Biochemist: A lone glutamate stands out in a largely hydrophobic site on this target, an ABM domain-containing protein from Rhodobacterales.

The target sequence is MTEAVIIELQPLPGQYTRLAVLVKQMVEQVREYPGCLQADTLLAPDRNEIAIFQRWETAEAFSDYLIWRSKQEDFAQLHTLLAAEPGFKSFALGTGA

The starting antibody Fv is VH: QVQLQESGPGLVKPSETLSLTCTVSGFYFIFYDRHWVRQAPGKGLEWLGVIDYDGDTDYNTPFTSRLTISVDTSKNQFSLKLSSVTAADTAVYYCARSFFNLGFHWGQGTLVTVSS VL: EIVLTQSPDFQSVTPKEKVTITCRASQSVGSLLHWYQQKPDQSPKLLIKHASILSSGIPSRFSGSGSGTDFTLTINSLEAEDAATYYCQQGYSYPFTFGQGTKLEIK

Structure prediction before any mutation:
């Protein structure tokens, strides 16, 4: 059961570039995490938003990743750059995607 | 997206233990600090304590001997136990969550009355 | 324990007026001051976080300012639905504390 997730991040004023650098590093790591099929950074500087698209083999693999991420130093850094809690939305892949 | 719902008895006898559970919907329960806050009828808000995302607790000073906050991550639940209750503990009890310092998002609240 | 003192305790206001509510902390809380709106028989709702950041879905007539010990919540053009009790809350150190509340009523 493949899971697709969009993670939405709102940087604090003046922190867009710093957040983008941190997110790029996190995305490079998650691509190597067991069960990750895809991870991409989505940039919307005109809306002051950064999103992360991810696909996972299973919902359990994504859950395992989130537990691991929550214990990393970069997660502790992430919250200092955010104006709002991360948004998480899960999706099924559409036909012809 | 993330919703909180309090559950538990609405009536508790003096000297007994008040026990409440907050059920959290959504994927992201492990990232949140989890709080209990209460409001006596016609009064202001009183923070009772927290169990943070790491599982560490901190209780407001008047409650340190009577309060236990715990979490069950497999059920996306956290709980309040307040022992040795009196009429002064009659209040609406709210569970709440925070992502670090970004403020509280609140459950619906549940009235607990302490009466013989 | 950090004591938060709001002013005024109560205000009766006319629609379209500008309303200002203050919160003073007994010691510095940096920018870690939040504002909540509570309507009768409802849960508190987060309005402003970190002194000045508008929470999602909150109308732009609400704004917040301040740092350190002195903070202000402003409603620039009051609407009837804004009748509620408003609380400030510090998230700087445990125990977290709330102001005593400010009740706004419509004239």
């Amino acid at each position: 059961m493949t899971e697709a997730v969009i993670i939405e991040l709102q940087p604090l004023p003046g922190q867009y570039t710093r957040l983008a650098v941190l997110v790029k590093q996190m995305v490079e790591q998650v691509r190597e995490y067991p069960g990750c099929l895809q991870a991409d950074t989505l940039l919307a500087p005109d809306r002051n938003e950064i999103a992360i698209f991810q696909r996972w083999e299973t919902a359990e693999a994504f859950s395992d990743y989130l537990i691991w991420r929550s214990k990393q130093e970069d997660f502790a850094q992430l919250h200092t750059l955010l104006a709002a809690e991360p948004g998480f939305k899960s999706f099924a892949l559409g036909t012809g995607a | 997206q993330v919703q909180l719902q309090e559950s538990g008895p609405g009536l508790v006898k003096p000297s007994e233990t008040l026990s409440l559970t907050c059920t959290v919907s959504g994927f992201y329960f492990i990232f949140y600090d989890r709080h209990w806050v209460r409001q006596a009828p016609g009064k202001g808000l009183e923070w009772l304590g927290v169990i943070d995302y790491d599982g560490d607790t901190d209780y407001n000073t008047p409650f340190t001997s009577r309060l236990t906050i715990s979490v069950d991550t497999s059920k996306n639940q956290f709980s309040l136990k307040l022992s040795s209750v009196t009429a002064a503990d009659t209040a609406v009890y709210y569970c709440a969550r925070s992502f670090f310092n970004l403020g509280f998002h609140w459950g619906q609240g549940t009235l607990v009355t302490v009466s013989s | 324990e950090i004591v938060l003192t709001q002013s005024p305790d109560f205000q009766s206001v006319t629609p379209k007026e500008k309303v200002t509510i203050t919160c003073r902390a007994s010691q510095s809380v940096g920018s870690l001051l939040h504002w909540y709106q509570q309507k009768p028989d409802q849960s508190p709702k987060l309005l402003i976080k970190h002194a000045s950041i508008l929470s999602s879905g909150i109308p732009s007539r609400f704004s917040g300012s301040g740092s350190g010990t002195d903070f202000t919540l402003t409603i620039n053009s009051l609407e009837a639905e804004d009748a509620a009790t408003y609380y400030c809350q510090q998230g700087y150190s445990y125990p977290f504390t709330f102001g005593q509340g400010t009740k706004l009523e419509i004239k």

Numbering runs sequentially along each chain. How do the two meet?

Structural biologist: The structures are models, so every effect on binding is a prediction rather than a measurement. That glutamate, target Glu85, forms a salt bridge with heavy-chain Arg97. Heavy-chain CDR1 covers target Leu66 and Phe88, while heavy-chain CDR3 lies along the target from Phe75 to Pro86.

Biochemist: With that design as the reference, what does heavy-chain I30F/F99Q/L102M do?

Structural biologist: Ile30 touches target Leu66 and Ile67, Leu102 covers target Ala83 and Ala84, and Phe99 nestles among target Phe75, His79, Leu82, Glu85 and Pro86. The variant is predicted to bind far worse. It cannot be placed reliably, perhaps because polar glutamine poorly replaces a central aromatic ring.

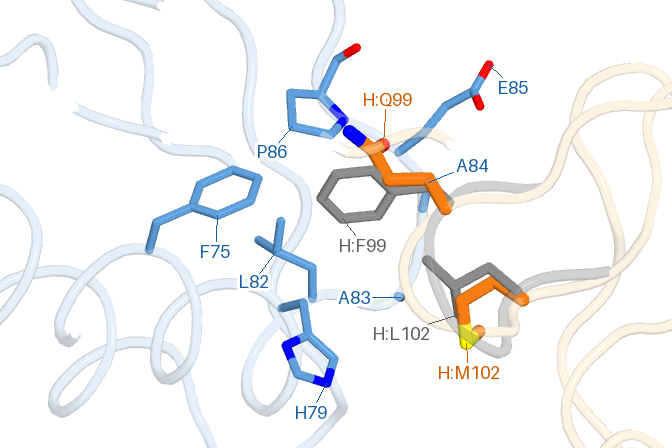
Heavy-chain F99Q and L102M overlaid on the reference pose near target Phe75, Leu82 and Ala83, with old side chains gray, new ones orange and target residues blue. The close-ups each come from a single predicted structure, whose polar contacts are dashed; only those that persist from model to model count as bonds in the text.

Biochemist: And heavy-chain Y28L/F31G/R97H?

Structural biologist: Tyr28 and Phe31 share target Leu66 and Phe88, Phe31 also reaches target Ser70 and Phe75, and Arg97 supplies the salt bridge. The combination is computed to be strongly unfavorable. No dependable pose emerges, plausibly because two rings and a charge disappear together.

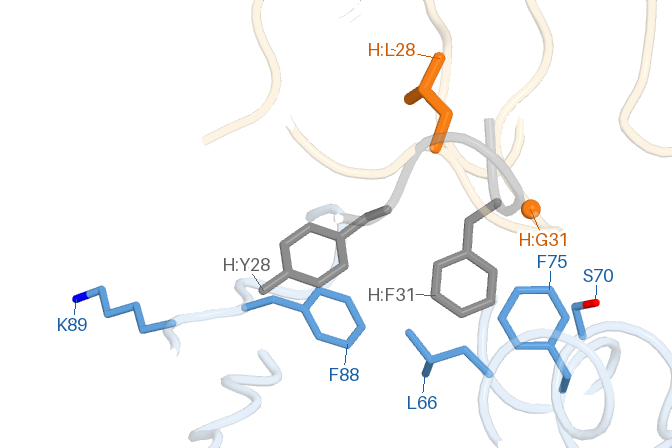
Heavy-chain F31G and Y28L overlaid on the reference pose near target Leu66, Phe75 and Phe88.

Biochemist: What about heavy-chain F31T/F100Q?

Structural biologist: Both rings touch target Phe75, and Phe100 also meets target His79. Predicted binding is worse. Thr31 keeps target Leu66 and Phe75 but loses Ser70 and Phe88, while Gln100 hydrogen-bonds to target His79 and the Phe75 backbone. The new polar contacts apparently fail to repay the lost packing.

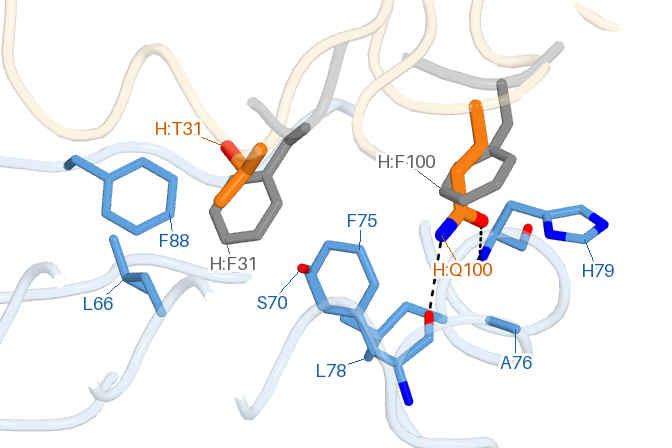
Heavy-chain F100Q and F31T beside target Leu66, Phe75 and His79.

Biochemist: How does heavy-chain I30M/H105A fare?

Structural biologist: Ile30 rests against target Leu66 and Ile67, while His105 only grazes target Glu85. Predicted binding is essentially unchanged, so the reference stays. Met30 keeps only target Ile67 and Ala105 makes no lasting contact, suggesting some latitude at both positions.

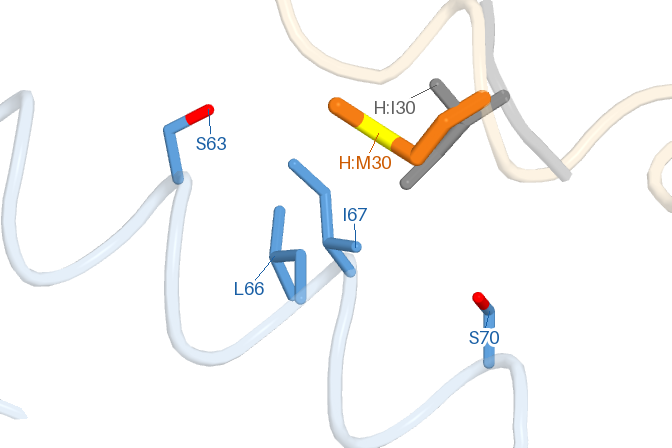
Heavy-chain I30M beside target Leu66 and Ile67.

Biochemist: What happens with heavy-chain I30F/F31I/F100G?

Structural biologist: The old side chains span the target from Leu66 and Ile67 to Phe75, His79 and Phe88. This variant is predicted to bind better and becomes the reference. Phe30 keeps target Leu66 and Ile67, and Ile31 holds target Leu66, Phe75 and Phe88. The Gly100 backbone hydrogen-bonds to target His79, which heavy-chain Tyr53 now reaches too. Removing a bulky ring may let the loops settle closer, though no mutation earns the credit alone.

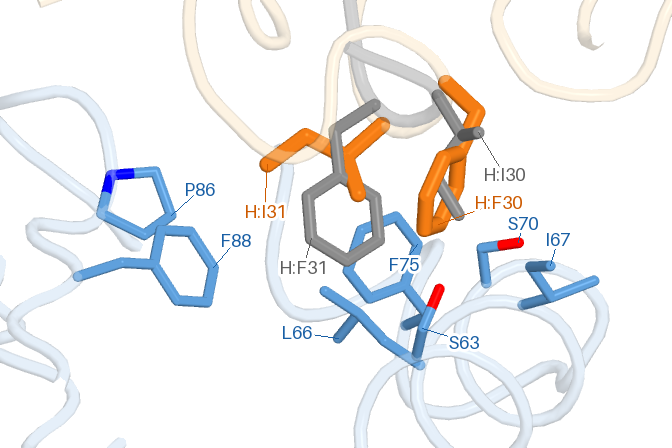
Heavy-chain F31I and I30F beside target Leu66, Ile67, Phe75 and Phe88.

Biochemist: From there, what does heavy-chain Y32R/G100A/L102A do?

Structural biologist: Tyr32 lies against target Glu85, Gly100 bonds to target His79, and Leu102 covers target Leu82 through Ala84. The change is computed to be highly unfavorable. Without a trustworthy pose, I can only suspect lost leucine packing or a backbone that needs glycine's freedom.

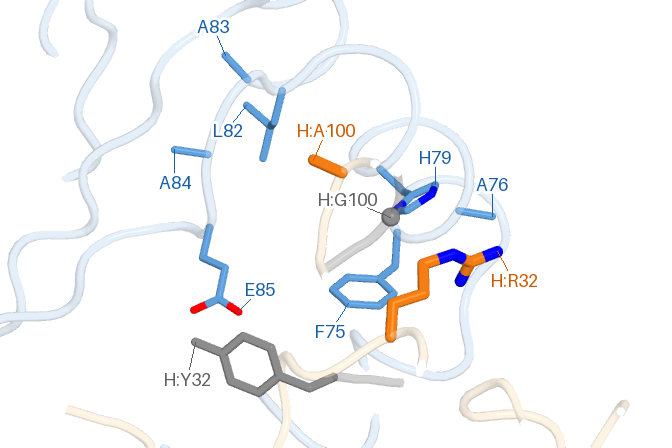
Heavy-chain Y32R and G100A near target His79 and Glu85.

Biochemist: And heavy-chain F99S/L102I?

Structural biologist: Phe99 sits among target Phe75, Leu78, Leu82 and their neighbors, with Leu102 on the adjoining target loop. Binding is predicted to be much worse. The arrangement becomes uncertain; serine probably leaves a hydrophobic space unfilled, although isoleucine's different branching could also matter.

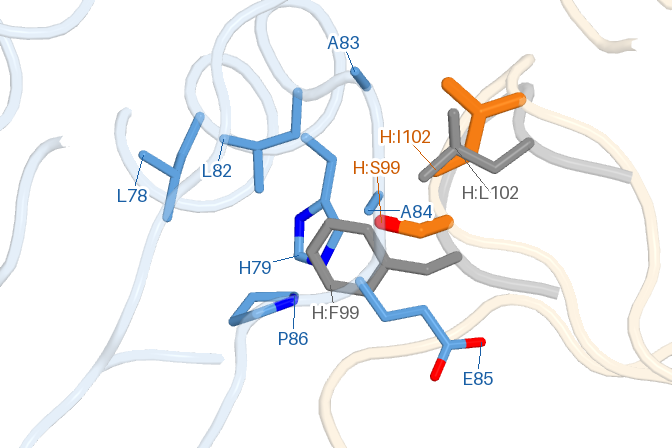
Heavy-chain F99S and L102I near target Leu78, Leu82 and Ala83.

Biochemist: What of heavy-chain F30T/R97A/L102W?

Structural biologist: Phe30 contacts target Leu66 and Ile67, Arg97 pairs with target Glu85, and Leu102 meets target Leu82 through Ala84. Together the mutations are computed to be very unfavorable. No convincing complex forms. Alanine cannot make the salt bridge, and tryptophan may crowd the loop.

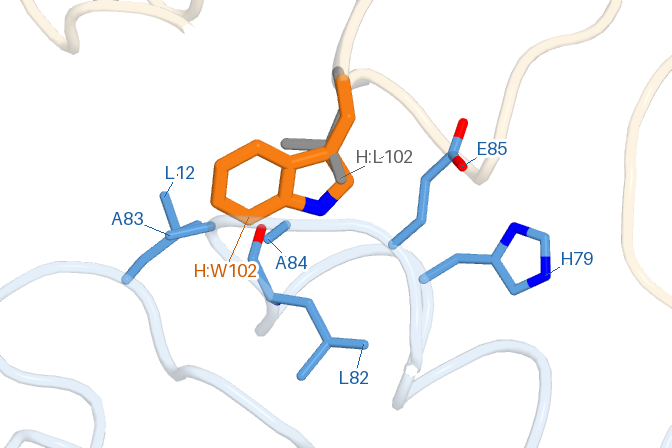
Heavy-chain L102W overlaid on the reference pose near target Leu82, Ala83 and Ala84.

Biochemist: What does heavy-chain F30V do alone?

Structural biologist: The ring lies across target Leu66 and Ile67. The variant is predicted to bind about equally well, and Phe30 stays. Valine keeps both contacts while heavy-chain Phe27 picks up target Phe62, so an aromatic side chain seems unnecessary here.

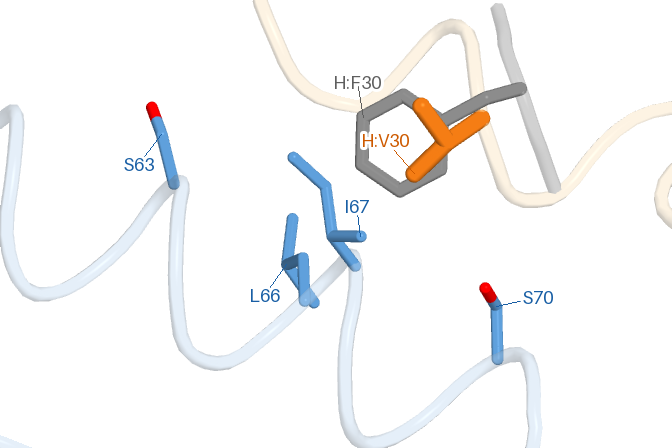
Heavy-chain F30V beside target Leu66 and Ile67.

Biochemist: And light-chain I53F?

Structural biologist: Ile53 just brushes target Leu12, Pro13 and Ala83. This single mutation is computed to be strongly unfavorable. Phe53 settles against target Pro13, but heavy-chain Leu102 loses target Leu82. Extra bulk at the rim may disturb the neighboring packing.

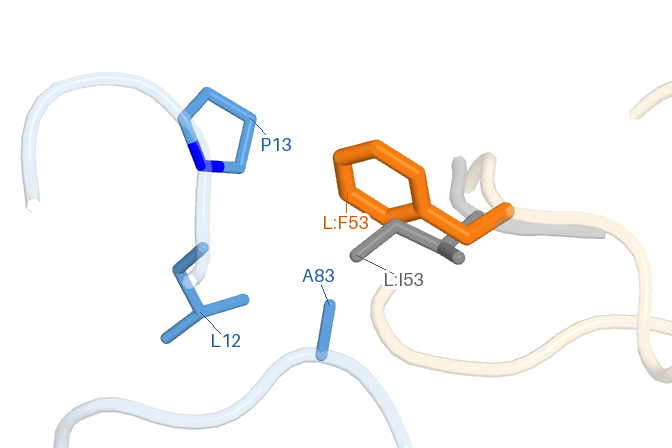
Light-chain I53F beside target Leu12, Pro13 and Ala83.

Biochemist: How about heavy-chain Y28D/L102M?

Structural biologist: Tyr28 leans on target Phe62, Leu66 and Phe88, and Leu102 on target Leu82 through Ala84. The pair is predicted to bind far worse. Its placement is unreliable, but a charged aspartate would plausibly suit that hydrophobic cluster poorly. Methionine's share is unresolved.

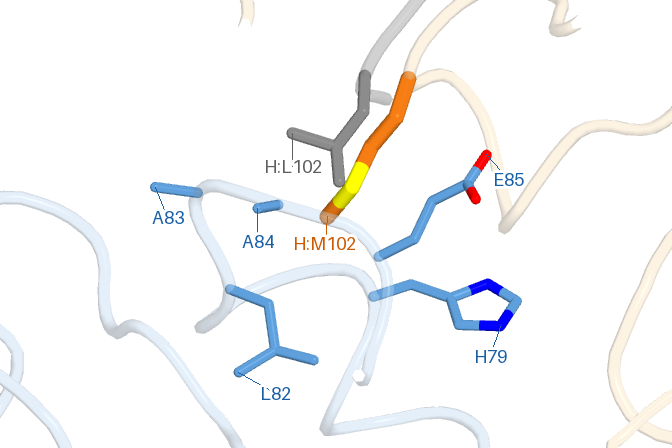
Heavy-chain L102M near target Leu82, Ala83 and Ala84.

Biochemist: What comes of heavy-chain I31F/G100W?

Structural biologist: Ile31 touches target Leu66, Phe75 and Phe88, and Gly100 bonds to target His79. Much worse binding is predicted. Phe31 regains target Ser70, and Trp100 contacts target Phe75, Ala76 and His79. However, the backbone hydrogen bond goes, heavy-chain Tyr53 loses target Phe75 and His79, and heavy-chain Leu102 loses target Leu82. Tryptophan probably makes its contacts by displacing its neighbors.

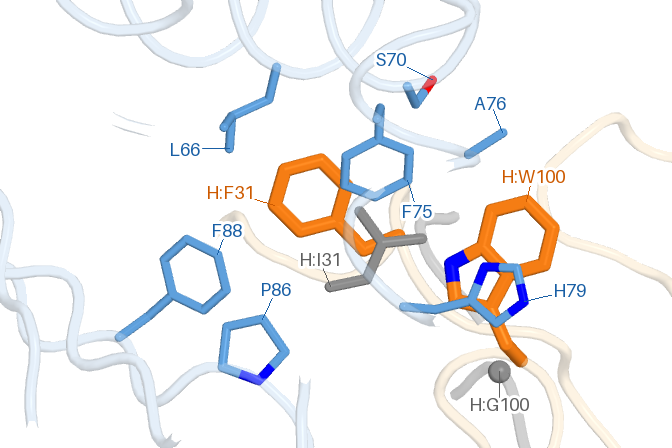
Heavy-chain I31F and G100W beside target Ser70, Phe75, Ala76 and His79.

Biochemist: And heavy-chain F30S/R97K?

Structural biologist: Phe30 covers target Leu66 and Ile67, and Arg97 bridges to target Glu85. The result is computed to be unfavorable. Lysine preserves the bridge, but Ser30 keeps only target Ile67, and heavy-chain Ile31 also lets go of target Leu66. Thinner packing or lysine's different geometry could be responsible.

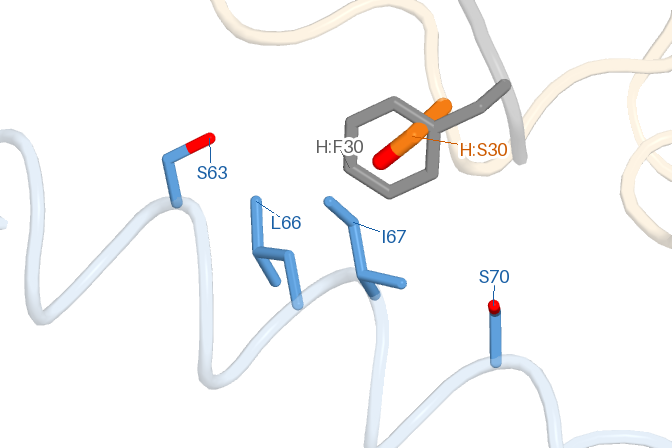
Heavy-chain F30S beside target Leu66 and Ile67.

Biochemist: What does heavy-chain D54H do?

Structural biologist: Asp54 has no persistent contact with the target. The variant is predicted to bind better and takes over as the reference. His54 merely grazes target Ser70, which heavy-chain Tyr53 stops touching. These contacts do not explain the gain.

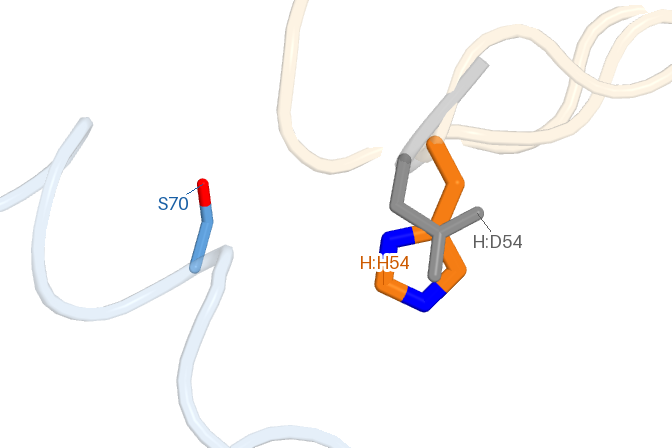
Heavy-chain D54H beside target Ser70.

Biochemist: What about heavy-chain Y28T with light-chain I53V?

Structural biologist: Tyr28 spans target Phe62, Leu66 and Phe88, while Ile53 skims target Leu12, Pro13 and Ala83. Predicted binding is far worse. Thr28 retains only target Phe88, although heavy-chain Phe27 picks up target Phe62, and Val53 remains marginal. Losing the tyrosine's broad surface seems the likelier cause.

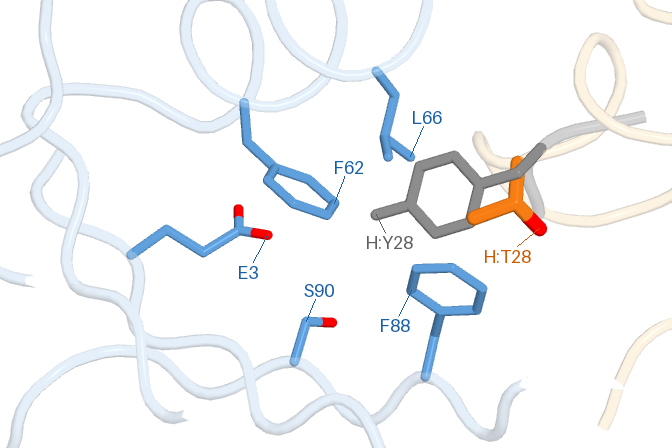
Heavy-chain Y28T beside target Phe62, Leu66 and Phe88.

Biochemist: And heavy-chain R34Y/N101P?

Structural biologist: Neither original residue steadily touches the target. The pair is computed to be favorable, and both join the reference. Pro101 rests on target His79, while Tyr34 makes no lasting contact. Heavy-chain Tyr53 gains target Ser70 and heavy-chain Phe99 gains target Leu78, though heavy-chain Leu102 loses target Ala83. Proline may stiffen the loop helpfully, but tyrosine could contribute indirectly.

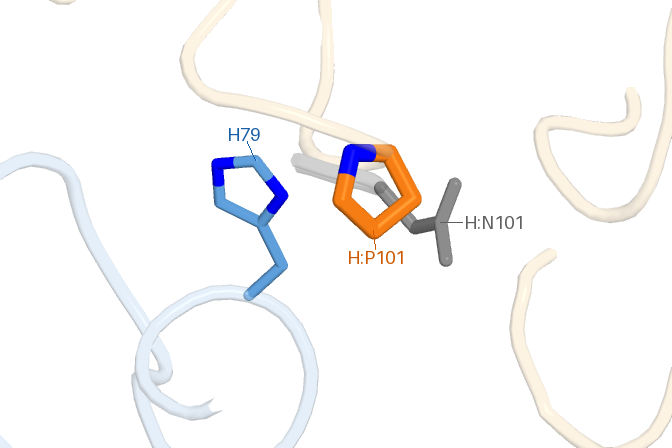
Heavy-chain N101P beside target His79.

Biochemist: How does heavy-chain G55L with light-chain G91L fare?

Structural biologist: Both glycines lack stable target contacts. Better binding is predicted, making this the reference. Neither leucine engages the target, yet heavy-chain Leu102 regains target Leu82 and Ala83, while light-chain Ile53 loses that alanine. The effect may come through packing within the antibody.

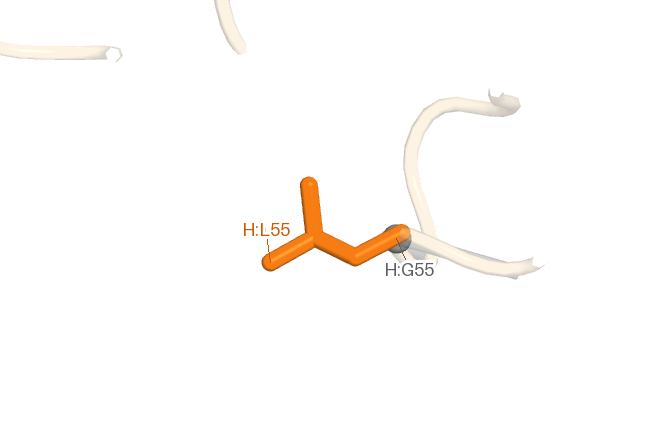
Heavy-chain G55L, with no target residue close enough to draw.

Biochemist: And light-chain K49V?

Structural biologist: This framework lysine hydrogen-bonds to the backbone of target Ala83. The mutation is computed to be roughly neutral and is not kept. Val49 scarcely reaches that alanine, but light-chain Ile53 now rests against it, perhaps compensating.

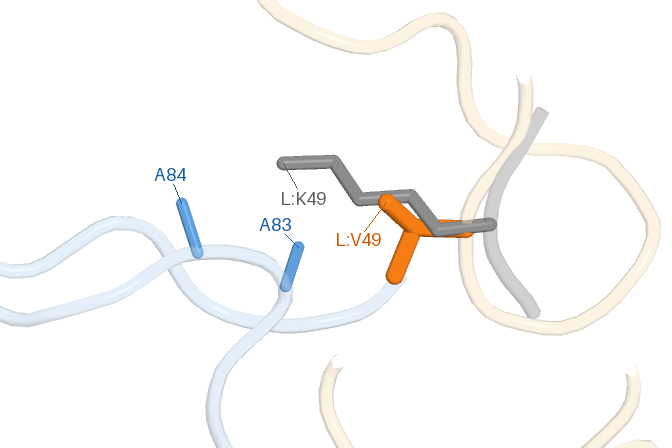
Light-chain K49V beside target Ala83 and Ala84.

Biochemist: Which design comes out best overall?

Structural biologist: The one carrying heavy-chain I30F/F31I/R34Y/D54H/G55L/F100G/N101P and light-chain G91L. It is predicted to bind far better than the start, with a confidently modeled interface.

Its sequence is VH: QVQLQESGPGLVKPSETLSLTCTVSGFYFFIYDYHWVRQAPGKGLEWLGVIDYHLDTDYNTPFTSRLTISVDTSKNQFSLKLSSVTAADTAVYYCARSFGPLGFHWGQGTLVTVSS VL: EIVLTQSPDFQSVTPKEKVTITCRASQSVGSLLHWYQQKPDQSPKLLIKHASILSSGIPSRFSGSGSGTDFTLTINSLEAEDAATYYCQQLYSYPFTFGQGTKLEIK

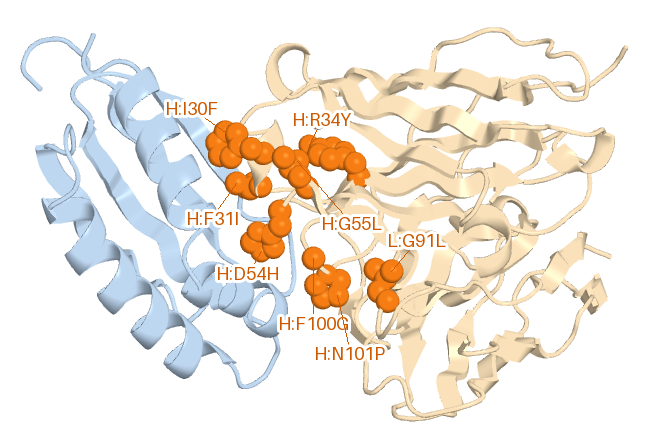
The whole final complex, with the target pale blue, the binder pale orange and side chains that differ from the start as orange spheres.

Biochemist: So what does this target want from a binder?

Structural biologist: The predictions favor fitted hydrophobic packing beside a salt bridge. On the heavy chain, that means aromatic Tyr28 against target Phe62, Leu66 and Phe88, and aromatic Phe99 among target Phe75, Leu78 and Leu82. Heavy-chain Arg97 pairs with target Glu85, and heavy-chain Leu102 covers target Leu82 through Ala84. These positions change only in combination, so their individual importance is inferred.

Heavy-chain position 30 accepts several hydrophobic side chains, and isoleucine suits heavy-chain position 31. Near target His79, the models favor compact heavy-chain Gly100 and Pro101, apparently leaving room for heavy-chain Tyr53. Positions with little direct contact can also improve predicted binding, as heavy-chain His54 shows.

The predictions argue against small or polar replacements for the aromatic anchors, removing the charge opposite target Glu85, and bulky rings at heavy-chain position 100 or light-chain position 53, where a new contact can come at a neighbor's expense.